Mutating a minibinder against formylmethanofuran dehydrogenase subunit D

A phenylalanine on a loop, next to an arginine and an aspartate, is the most distinctive residue of this site on formylmethanofuran dehydrogenase subunit D from Methanosarcinales. Nearby lie an acidic loop and the leucine-rich end of the chain. The binder is a helical protein of 74 residues. All structures here are predictions, and every judgment about binding is computed from their interfaces rather than measured.

Target sequence: MALDVSKFIKAPEYDIKIITRRDVFQASACEEDRFSDECMELSTLIVLDAAEMKRMGIQDGINVRLTSKWGSVVVRARVSPREEQKGLGFMVNGLWVNALVPDETPDGIPAFKDIEAKITISKDKITGIQELLLL

Starting binder: SKLRRLLRIMADLFPDDDYDEIESMASIGNARDLKKAMEKYFKKRQKKMTARERKQIKKLLPQFIKQAAIIFNQ

Folding the sequences together gives this model.
């Protein structure tokens, strides 16, 4: 019987800045059916620069945990099709990225474009809507 | 606050929300009135949704109501 040593090794954490942006494919899919697999999948991605993913040891398509001062979610990491600035991650607006921002709306319309977060590899499932309600 | 977080999640389920409506619900002080407001909010917004979407929304509404009750019982 071999011990599962992965429980004794803490995965490295890296600093990232999360930029929210629009994605026409996600917007189209979610307009058609907000709960479709396509809408849900596109809403639960963080897109990263290929070189940054190599530096962080993050393979394309694995789950990562994003943690800010305000919350934590598990999403899937995907490689950007183009070179991106070092230290950035890109997510669409929606339920998952909004779990990482404060609840205050000082004039009713907060748009947080730059979110300071930590990223680490996670074995947990992508955070579901019901899990968001519990936090 | 937990109430504002709950309402933010609710608003994010639907596109193009009226944040004045959300802020109005944030000043509701009891679970019963909040439940009625959330039911009205869901009903108003699902008119433009597909039958599949409405089915999923119907599953989520009780969970929002449960969280509202927990918030006011704390």
């Amino acid at each position: 019987m071999a011990l599962d040593v992965s429980k004794f090794i803490k995965a490295p954490e890296y600093d990232i800045k999360i930029i929210t942006r629009r994605d026409v494919f996600q917007a189209s899919a979610c307009e058609e059916d907000r709960f479709s697999d396509e809408c849900m999948e596109l809403s639960t991605l963080i897109v990263l620069d290929a070189a940054e993913m190599k530096r962080m040891g993050i393979q394309d398509g694995i789950n990562v945990r994003l943690t800010s001062k305000w919350g934590s979610v598990v999403v899937r990491a995907r490689v950007s099709p183009r070179e991106e600035q070092k230290g950035l991650g890109f997510m669409v607006n929606g339920l998952w990225v909004n779990a990482l921002v404060p609840d205050e709306t000082p004039d009713g319309i907060p748009a947080f474009k730059d979110i300071e977060a930590k990223i680490t590899i996670s074995k947990d499932k992508i955070t579901g809507i019901q899990e968001l309600l519990l936090l | 606050s937990k109430l504002r977080r709950l309402l933010r999640i609710m608003a994010d389920l639907f596109p193009d929300d009226d944040y004045d409506e959300i802020e109005s619900m944030a000043s509701i002080g009891n679970a019963r009135d909040l439940k009625k407001a959330m039911e009205k909010y869901f009903k108003k917004r699902q008119k433009k949704m597909t039958a599949r979407e409405r089915k999923q929304i119907k599953k989520l509404l009780p969970q929002f109501i449960k969280q509202a009750a927990i918030i006011f019982n704390q």

In the starting model, the binder's L13 (helix 1) and E53, Q56, I57 and L60 (helix 4) surround that phenylalanine, the target's F35. Binder I9 rests against target L95, L132 and L133, while binder R5 and R52 form salt bridges with target D103 and D33, respectively. Each variant is made from, and compared with, the working design, meaning the best one so far.

1. Y19→I/E53→K is predicted to be strongly deleterious, and no reliable complex is obtained. Y19, in helix 2, has no consistent contact with the target. E53 lies against target D33 and F35 and hydrogen-bonds to the backbone of target R34. Lysine might seem a good answer to the negative charge of D33, but it cannot accept a hydrogen bond and brings a positive charge toward R34. That may explain the loss, although Y19→I could also disturb the binder's fold. Neither mutation is kept.

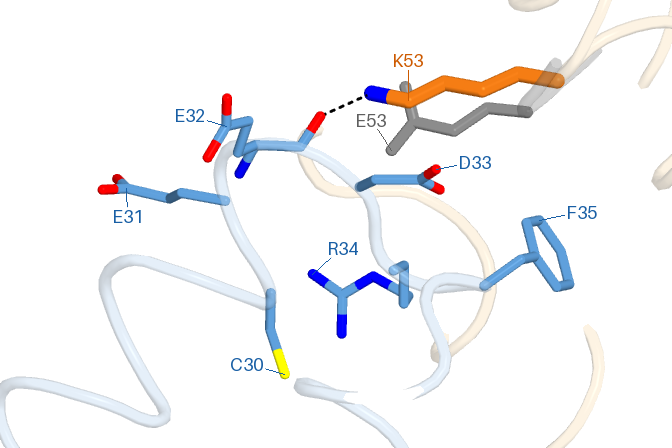
E53→K beside target residues C30 to F35, with the old side chain in gray, the new one in orange and the target in blue. Only one of the repeated predictions is pictured each time, with dashes for its possible hydrogen bonds; the text goes by what most predictions agree on, which may be fewer bonds.

2. P15→E/L60→G is expected to hurt badly, leaving the binder without a dependable placement. P15, in the loop after helix 1, leans on target R34, and L60 lies against target F35 and I129. Glycine removes that nonpolar side chain and tends to destabilize a helix, while glutamate frees a loop that proline holds stiff. Either could be responsible, and the starting sequence remains the working design.

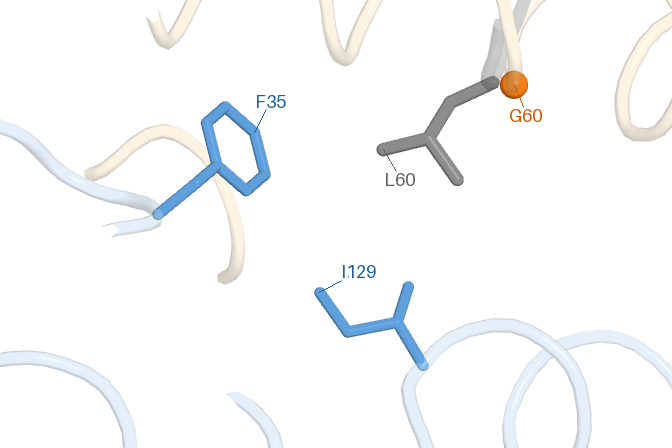
L60→G with target F35 and I129, the variant laid onto the earlier design's pose.

3. For R5→K/E53→R, the predicted effect is severely deleterious, again with no trustworthy complex. Besides pairing with target D103, R5 packs against D103 and L135 and hydrogen-bonds to the backbone of target W70 and L135. Lysine keeps the charge but lacks the broad guanidinium group that can serve several partners at once. Arginine at 53 repeats the charge reversal of variant 1. The two effects cannot be separated, and both mutations are dropped.

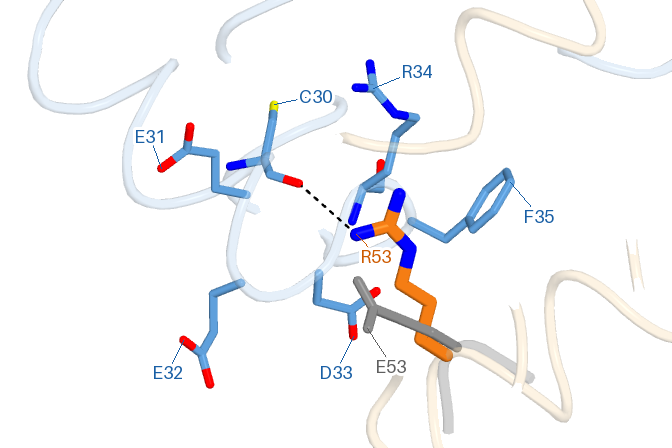
E53→R next to the target segment from C30 to F35.

4. R5→D is expected to hurt greatly, and the model no longer settles on a binding mode. Because it is the only mutation, the loss can be assigned to position 5. Aspartate is short, cannot donate arginine's hydrogen bonds, and would put a negative charge near target D103. The likely lesson is that this part of the target favors a long, positively charged donor. R5 stays.

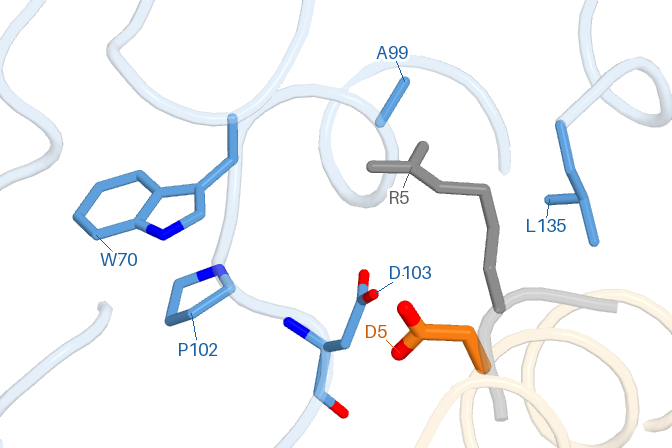
R5→D among target W70, A99, P102, D103 and L135.

5. R4→A/L13→P/Y19→R/Q63→N is predicted to be highly deleterious and yields no credible complex. R4 only grazes target D103 and T105, Y19 has no steady partner, and Q63, in helix 4, touches target Q130. L13 packs against target F35 and makes a backbone hydrogen bond to target R34. Proline is a natural suspect, since it would distort the end of helix 1 just where it meets that loop, but the four mutations share the result. All are discarded.

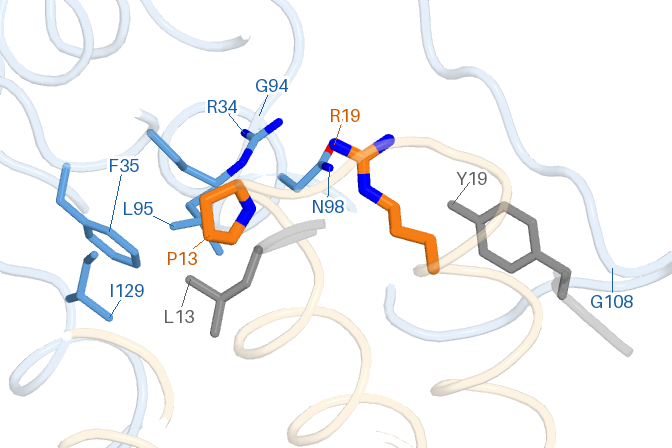
L13→P and Y19→R, with the variant laid onto the earlier design's pose and target residues including R34, F35, L95 and G108 drawn.

6. E23→I/L60→E is expected to do serious harm, with no convincing pose remaining. Isoleucine cannot reproduce the hydrogen bond from E23, in helix 2, to target T105. Glutamate at 60 would place a charge against target F35 and I129, where giving up its surrounding water is probably costly. The working design is unchanged.

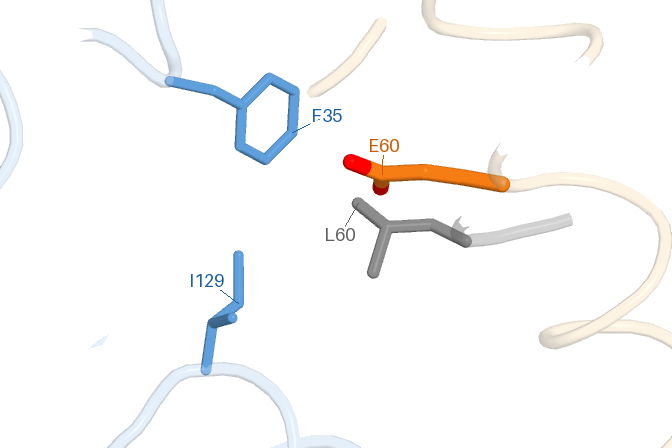
L60→E beside target F35 and I129.

7. R8→M/T50→S/R52→Q/E53→S is predicted to be deleterious, though less so than the earlier variants. The binder still docks, in a shifted position. In helix 1, M8 touches target I109, whereas R8 only skims the region around target D103. The loop residue at 50 brushes target D33 instead of E32. Q52 loses the salt bridge to D33, and S53 hydrogen-bonds to D33 but gives up glutamate's contacts with target R34 and F35. Binder D12 gains a salt bridge and a backbone hydrogen bond to R34 while losing its bond to target N98. Binder R5 and I9 also stop packing against target L135 and L132, respectively. The new polar contacts apparently do not repay these losses, and the variant is set aside.

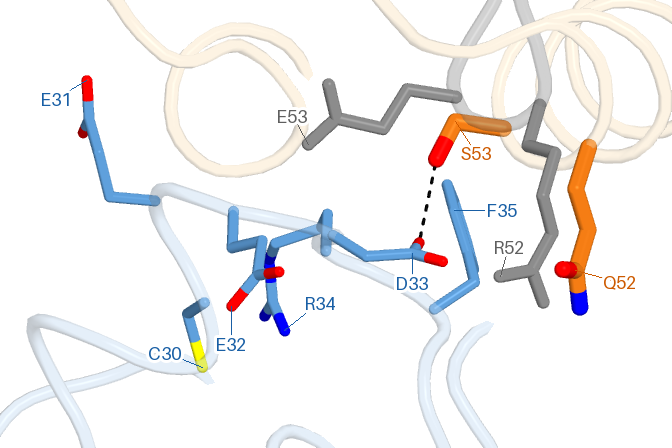
E53→S and R52→Q along target residues C30 to F35.

8. I57→F is predicted to be neutral. Phenylalanine packs against target F35 just as isoleucine does. Elsewhere, binder R8 gains a hydrogen bond to the backbone of target N98, and binder T50 and R52 come to rest on target D33 and F35, respectively, with no net benefit. The position seems to accept either nonpolar side chain, and the working design keeps I57.

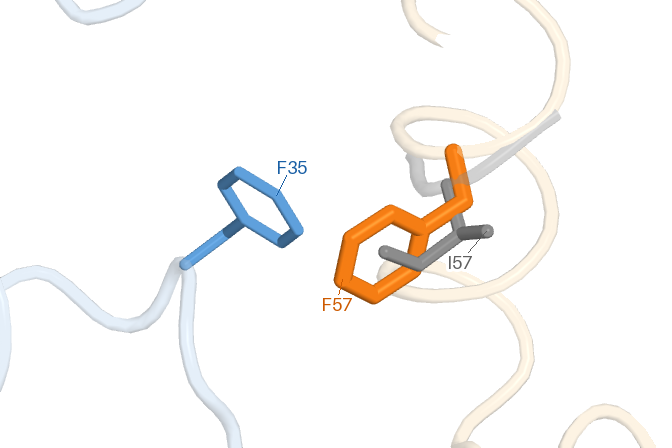
I57→F next to target F35.

9. I22→V is expected to help. Neither side chain at this helix 2 position makes a steady contact with the target, and the contact gained is elsewhere, between binder E53 and target R34. Removing one carbon may adjust how the binder's helices sit together, but the contacts do not really explain the gain. This variant becomes the working design.

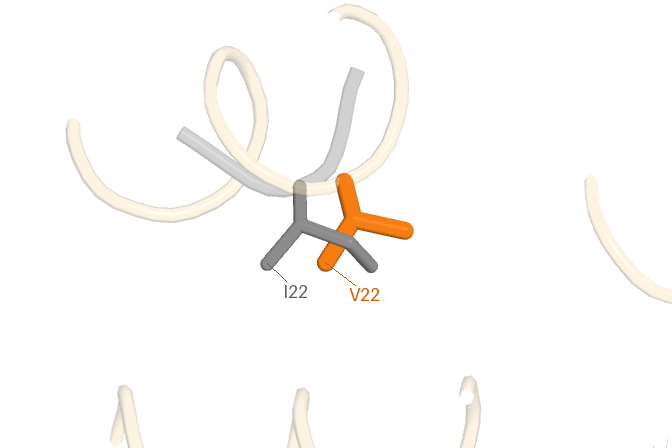
I22→V, with no target residue close enough to be drawn.

10. E23→D/Q63→Y is predicted to be strongly deleterious, although the complex still forms in the model. Position 23 now has no steady target contact as either glutamate or aspartate. Q63 lies against target L133 in the working design, but tyrosine lies against target Q130 instead, and binder E53 loses its packing on target R34. A rigid ring may fit poorly here, or aspartate may weaken helix 2. These modest contact changes leave the size of the loss unexplained, and neither mutation is retained.

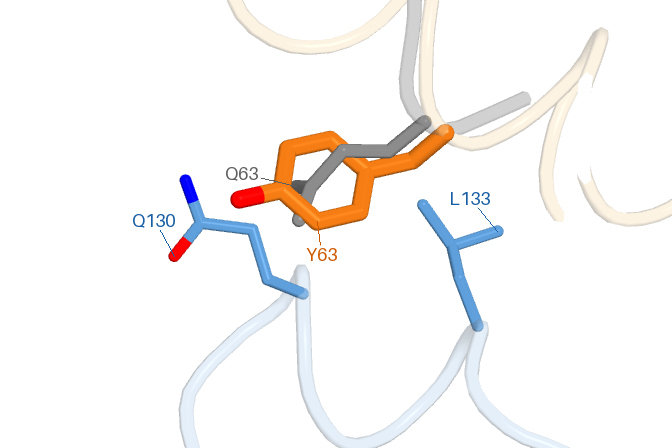
Q63→Y with target Q130 and L133.

11. R52→D/L60→G is expected to hurt severely, and the predicted complex becomes unreliable. R52 pairs with target D33 and packs against target F35, so aspartate would turn an attraction into a repulsion. Glycine again strips away the side chain that covers target F35 and I129. Each mutation offers a plausible cause, and both are rejected.

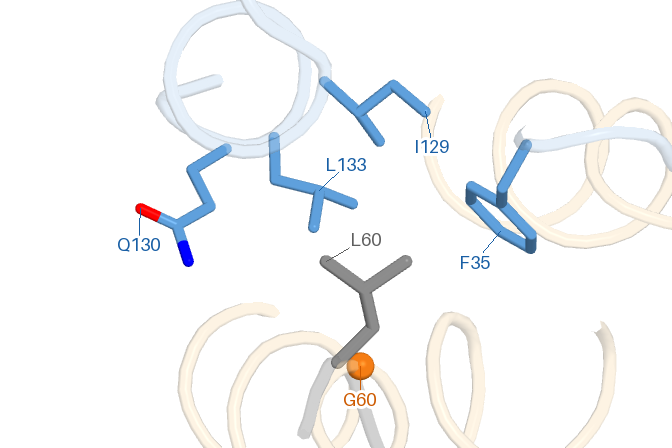
L60→G near target F35, I129, Q130 and L133, the variant laid onto the earlier design's pose.

12. With K2→G/L6→I/L13→A/Q67→R, the prediction is a large deleterious effect and no well-defined pose. In the working design, K2 and L6 of helix 1 touch target L135, Q67 of helix 4 touches target L133 and L135, and L13 lies against target F35 and L95. Glycine and alanine remove packing surface, isoleucine reshapes it, and arginine adds a charge beside the target's leucines. The variant probably loosens both nonpolar patches at once, and it is not carried forward.

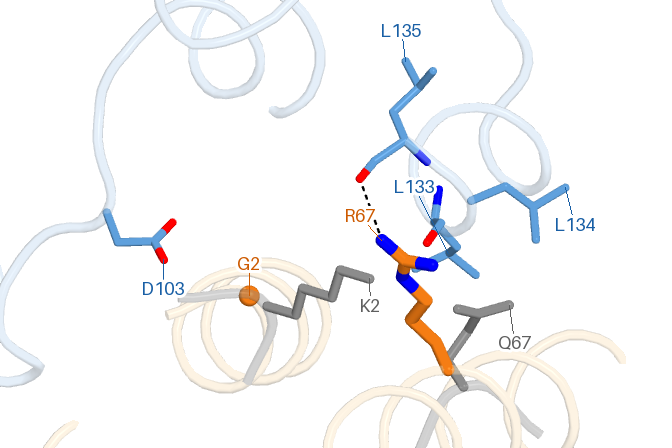
Q67→R and K2→G near target D103, L133, L134 and L135.

13. R4→K/L13→T/R52→Q/L60→F is also predicted to be very deleterious, with no secure placement on the target. R4 is marginal, only brushing target D103, but the other three positions all touch target F35. Threonine is shorter and more polar than L13, glutamine cannot form the salt bridge to target D33, and phenylalanine may be too bulky for the space L60 fills. None is tested alone, and none is kept.

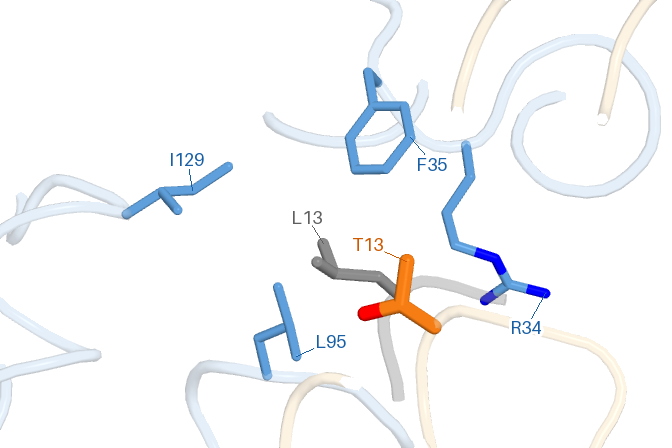
L13→T among target R34, F35, L95 and I129.

14. S1→T/L6→V/I9→L/D12→S is expected to hurt considerably, even though the binder stays docked. T1 makes a backbone hydrogen bond to target E104, where S1 barely reaches target D103. V6 touches target L133 in place of L135, and L9 keeps target L95 and L132 but loses L133. S12 preserves aspartate's packing on L95 and its hydrogen bond to target N98. Binder E23 gains a contact with target G108, while binder K2 and E53 lose their packing on target L135 and R34, respectively. A poorer fit of helix 1 against the terminal leucines is a reasonable inference, despite the conservative look of these mutations. The working design stands.

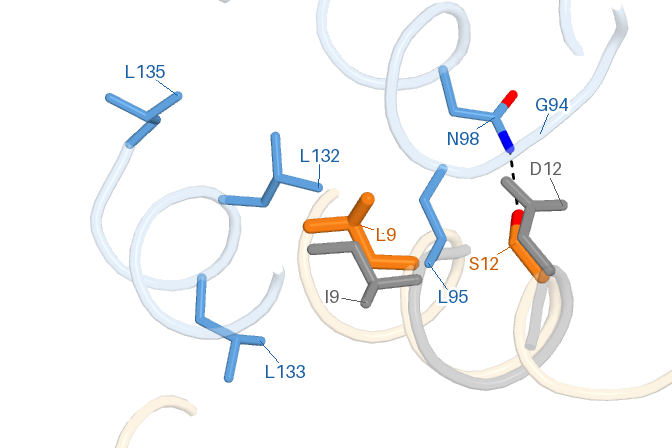
I9→L and D12→S facing target G94, L95, N98, L132, L133 and L135.

15. R8→E/L13→I is predicted to be sharply deleterious and gives no dependable complex. In the working design, R8 packs against target N98 and D103 and hydrogen-bonds to the backbone of target P102 and D103. Glutamate cannot donate those bonds and would face an acidic loop. Isoleucine is as nonpolar as L13, but it branches closer to the backbone and may fit differently between target F35 and L95. The blame cannot be divided, and both mutations are abandoned.

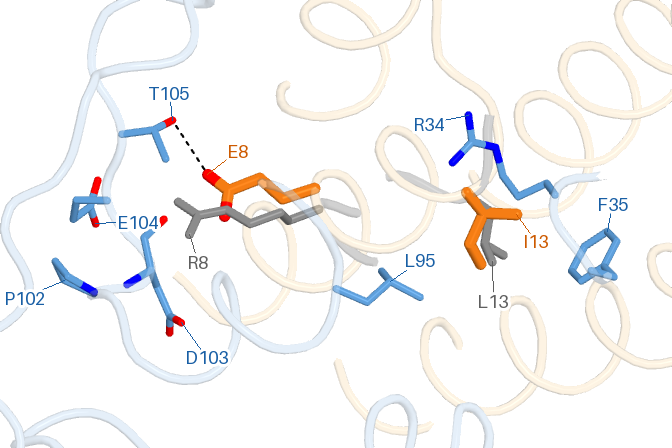
R8→E and L13→I with target R34, F35, L95 and the loop from P102 to T105.

16. D12→E/F14→L/R52→H/Q63→M is predicted to be beneficial. E12 keeps the contacts with target L95 and N98, and L14, like the phenylalanine it replaces, is a loop residue that hardly reaches the target. H52 trades the salt bridge with target D33 for a hydrogen bond and packs against both D33 and F35, so that salt bridge appears replaceable. M63 reaches target Q130 as well as L133, as suits a flexible nonpolar chain. Binder L13 gains a contact with target I129, while binder K2 loses target L135. Closer packing may account for the gain, but no one mutation can be credited. All four enter the working design.

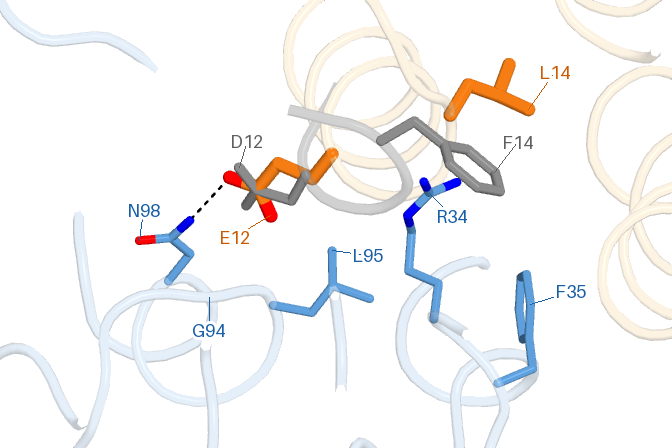
D12→E and F14→L near target R34, F35, G94, L95 and N98.

17. F42→M/Q56→N is expected to help. Position 42, in helix 3, has no steady target contact before or after, and the shorter N56 still lies against target F35. The differences appear elsewhere: binder K2 regains target L135, binder L6 packs on target L133, and binder T50 hydrogen-bonds to target D33, while binder F64 loses L133. This suggests a small reseating of the binder, which either mutation could cause. Both are carried forward.

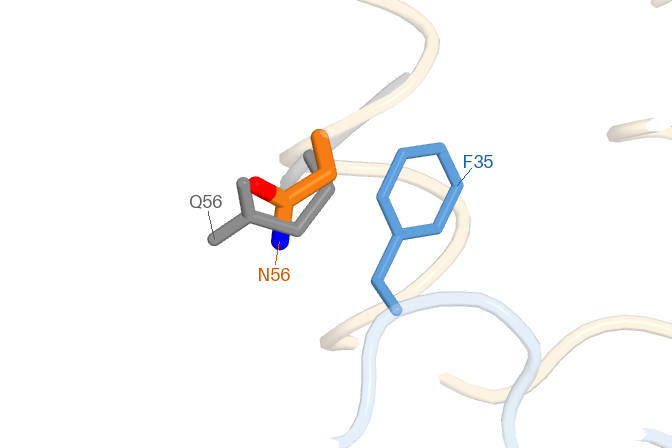
Q56→N beside target F35.

18. E12→D is expected to make no appreciable difference. Both residues pack against target L95 and make a backbone hydrogen bond to target R34, although binder R8 loses its bond to the backbone of target D103. Since this reversal costs so little, the gain in variant 16 probably owes more to its other mutations. The working design keeps E12.

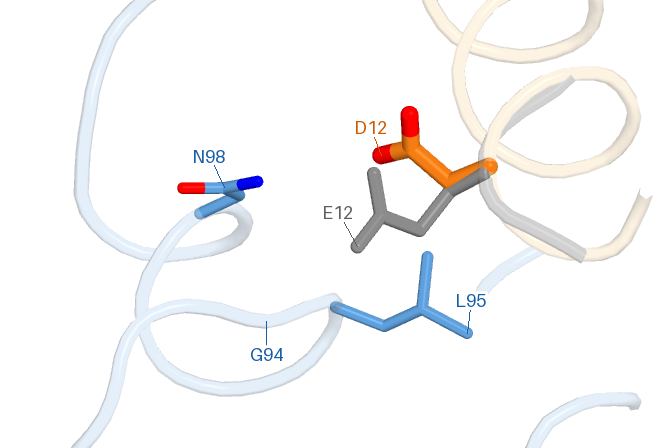
E12→D with target G94, L95 and N98.

The best design overall is variant 17, which carries D12→E/F14→L/I22→V/F42→M/R52→H/Q56→N/Q63→M. Its interface is modelled with confidence, and it is predicted to bind far better than the starting sequence.

Final binder: SKLRRLLRIMAELLPDDDYDEVESMASIGNARDLKKAMEKYMKKRQKKMTAHERKNIKKLLPMFIKQAAIIFNQ

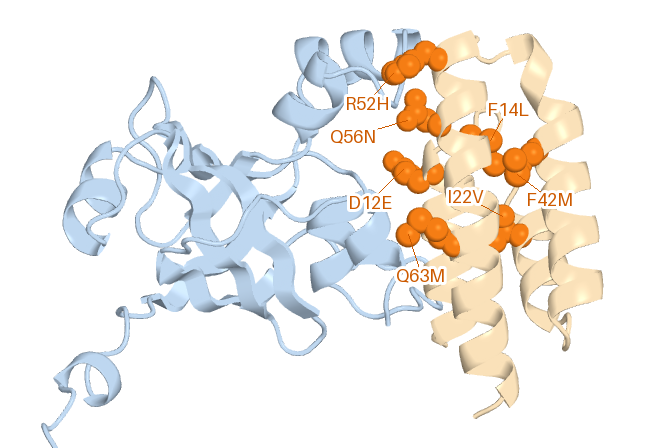
The whole final complex, with the target in pale blue, the binder in pale orange and the side chains that differ from the start as orange spheres.

The predictions favor a binder that encloses the target's F35 and covers its L95, I129, L132 and L133 with nonpolar side chains. Binder I9, L13, I57 and L60 form this core. Every variant that replaces L13 or L60 fares much worse, though always with other mutations present, so leucine is the safest choice at both. Position 57 accepts isoleucine or phenylalanine. At the edge, the favored design has N56 on target F35, M63 on target Q130, and K2, L6 and Q67 along the target's terminal leucines.

Around this core, the models favor arginine at binder positions 5 and 8, facing target D103 and nearby backbone groups, with the firmest evidence at 5. Beside the target's D33 and R34, they favor histidine at 52 for hydrogen bonding and packing, and glutamate at 53 despite the neighboring like charge. Either acidic residue serves at 12. The predictions argue against acidic residues at 5, 8 and 52, positive charge at 53, proline at 13, and glycine, glutamate or a bulky ring at 60, although only R5→D is tested alone. Positions away from the interface also deserve attention, as the predicted benefit of valine at 22 shows.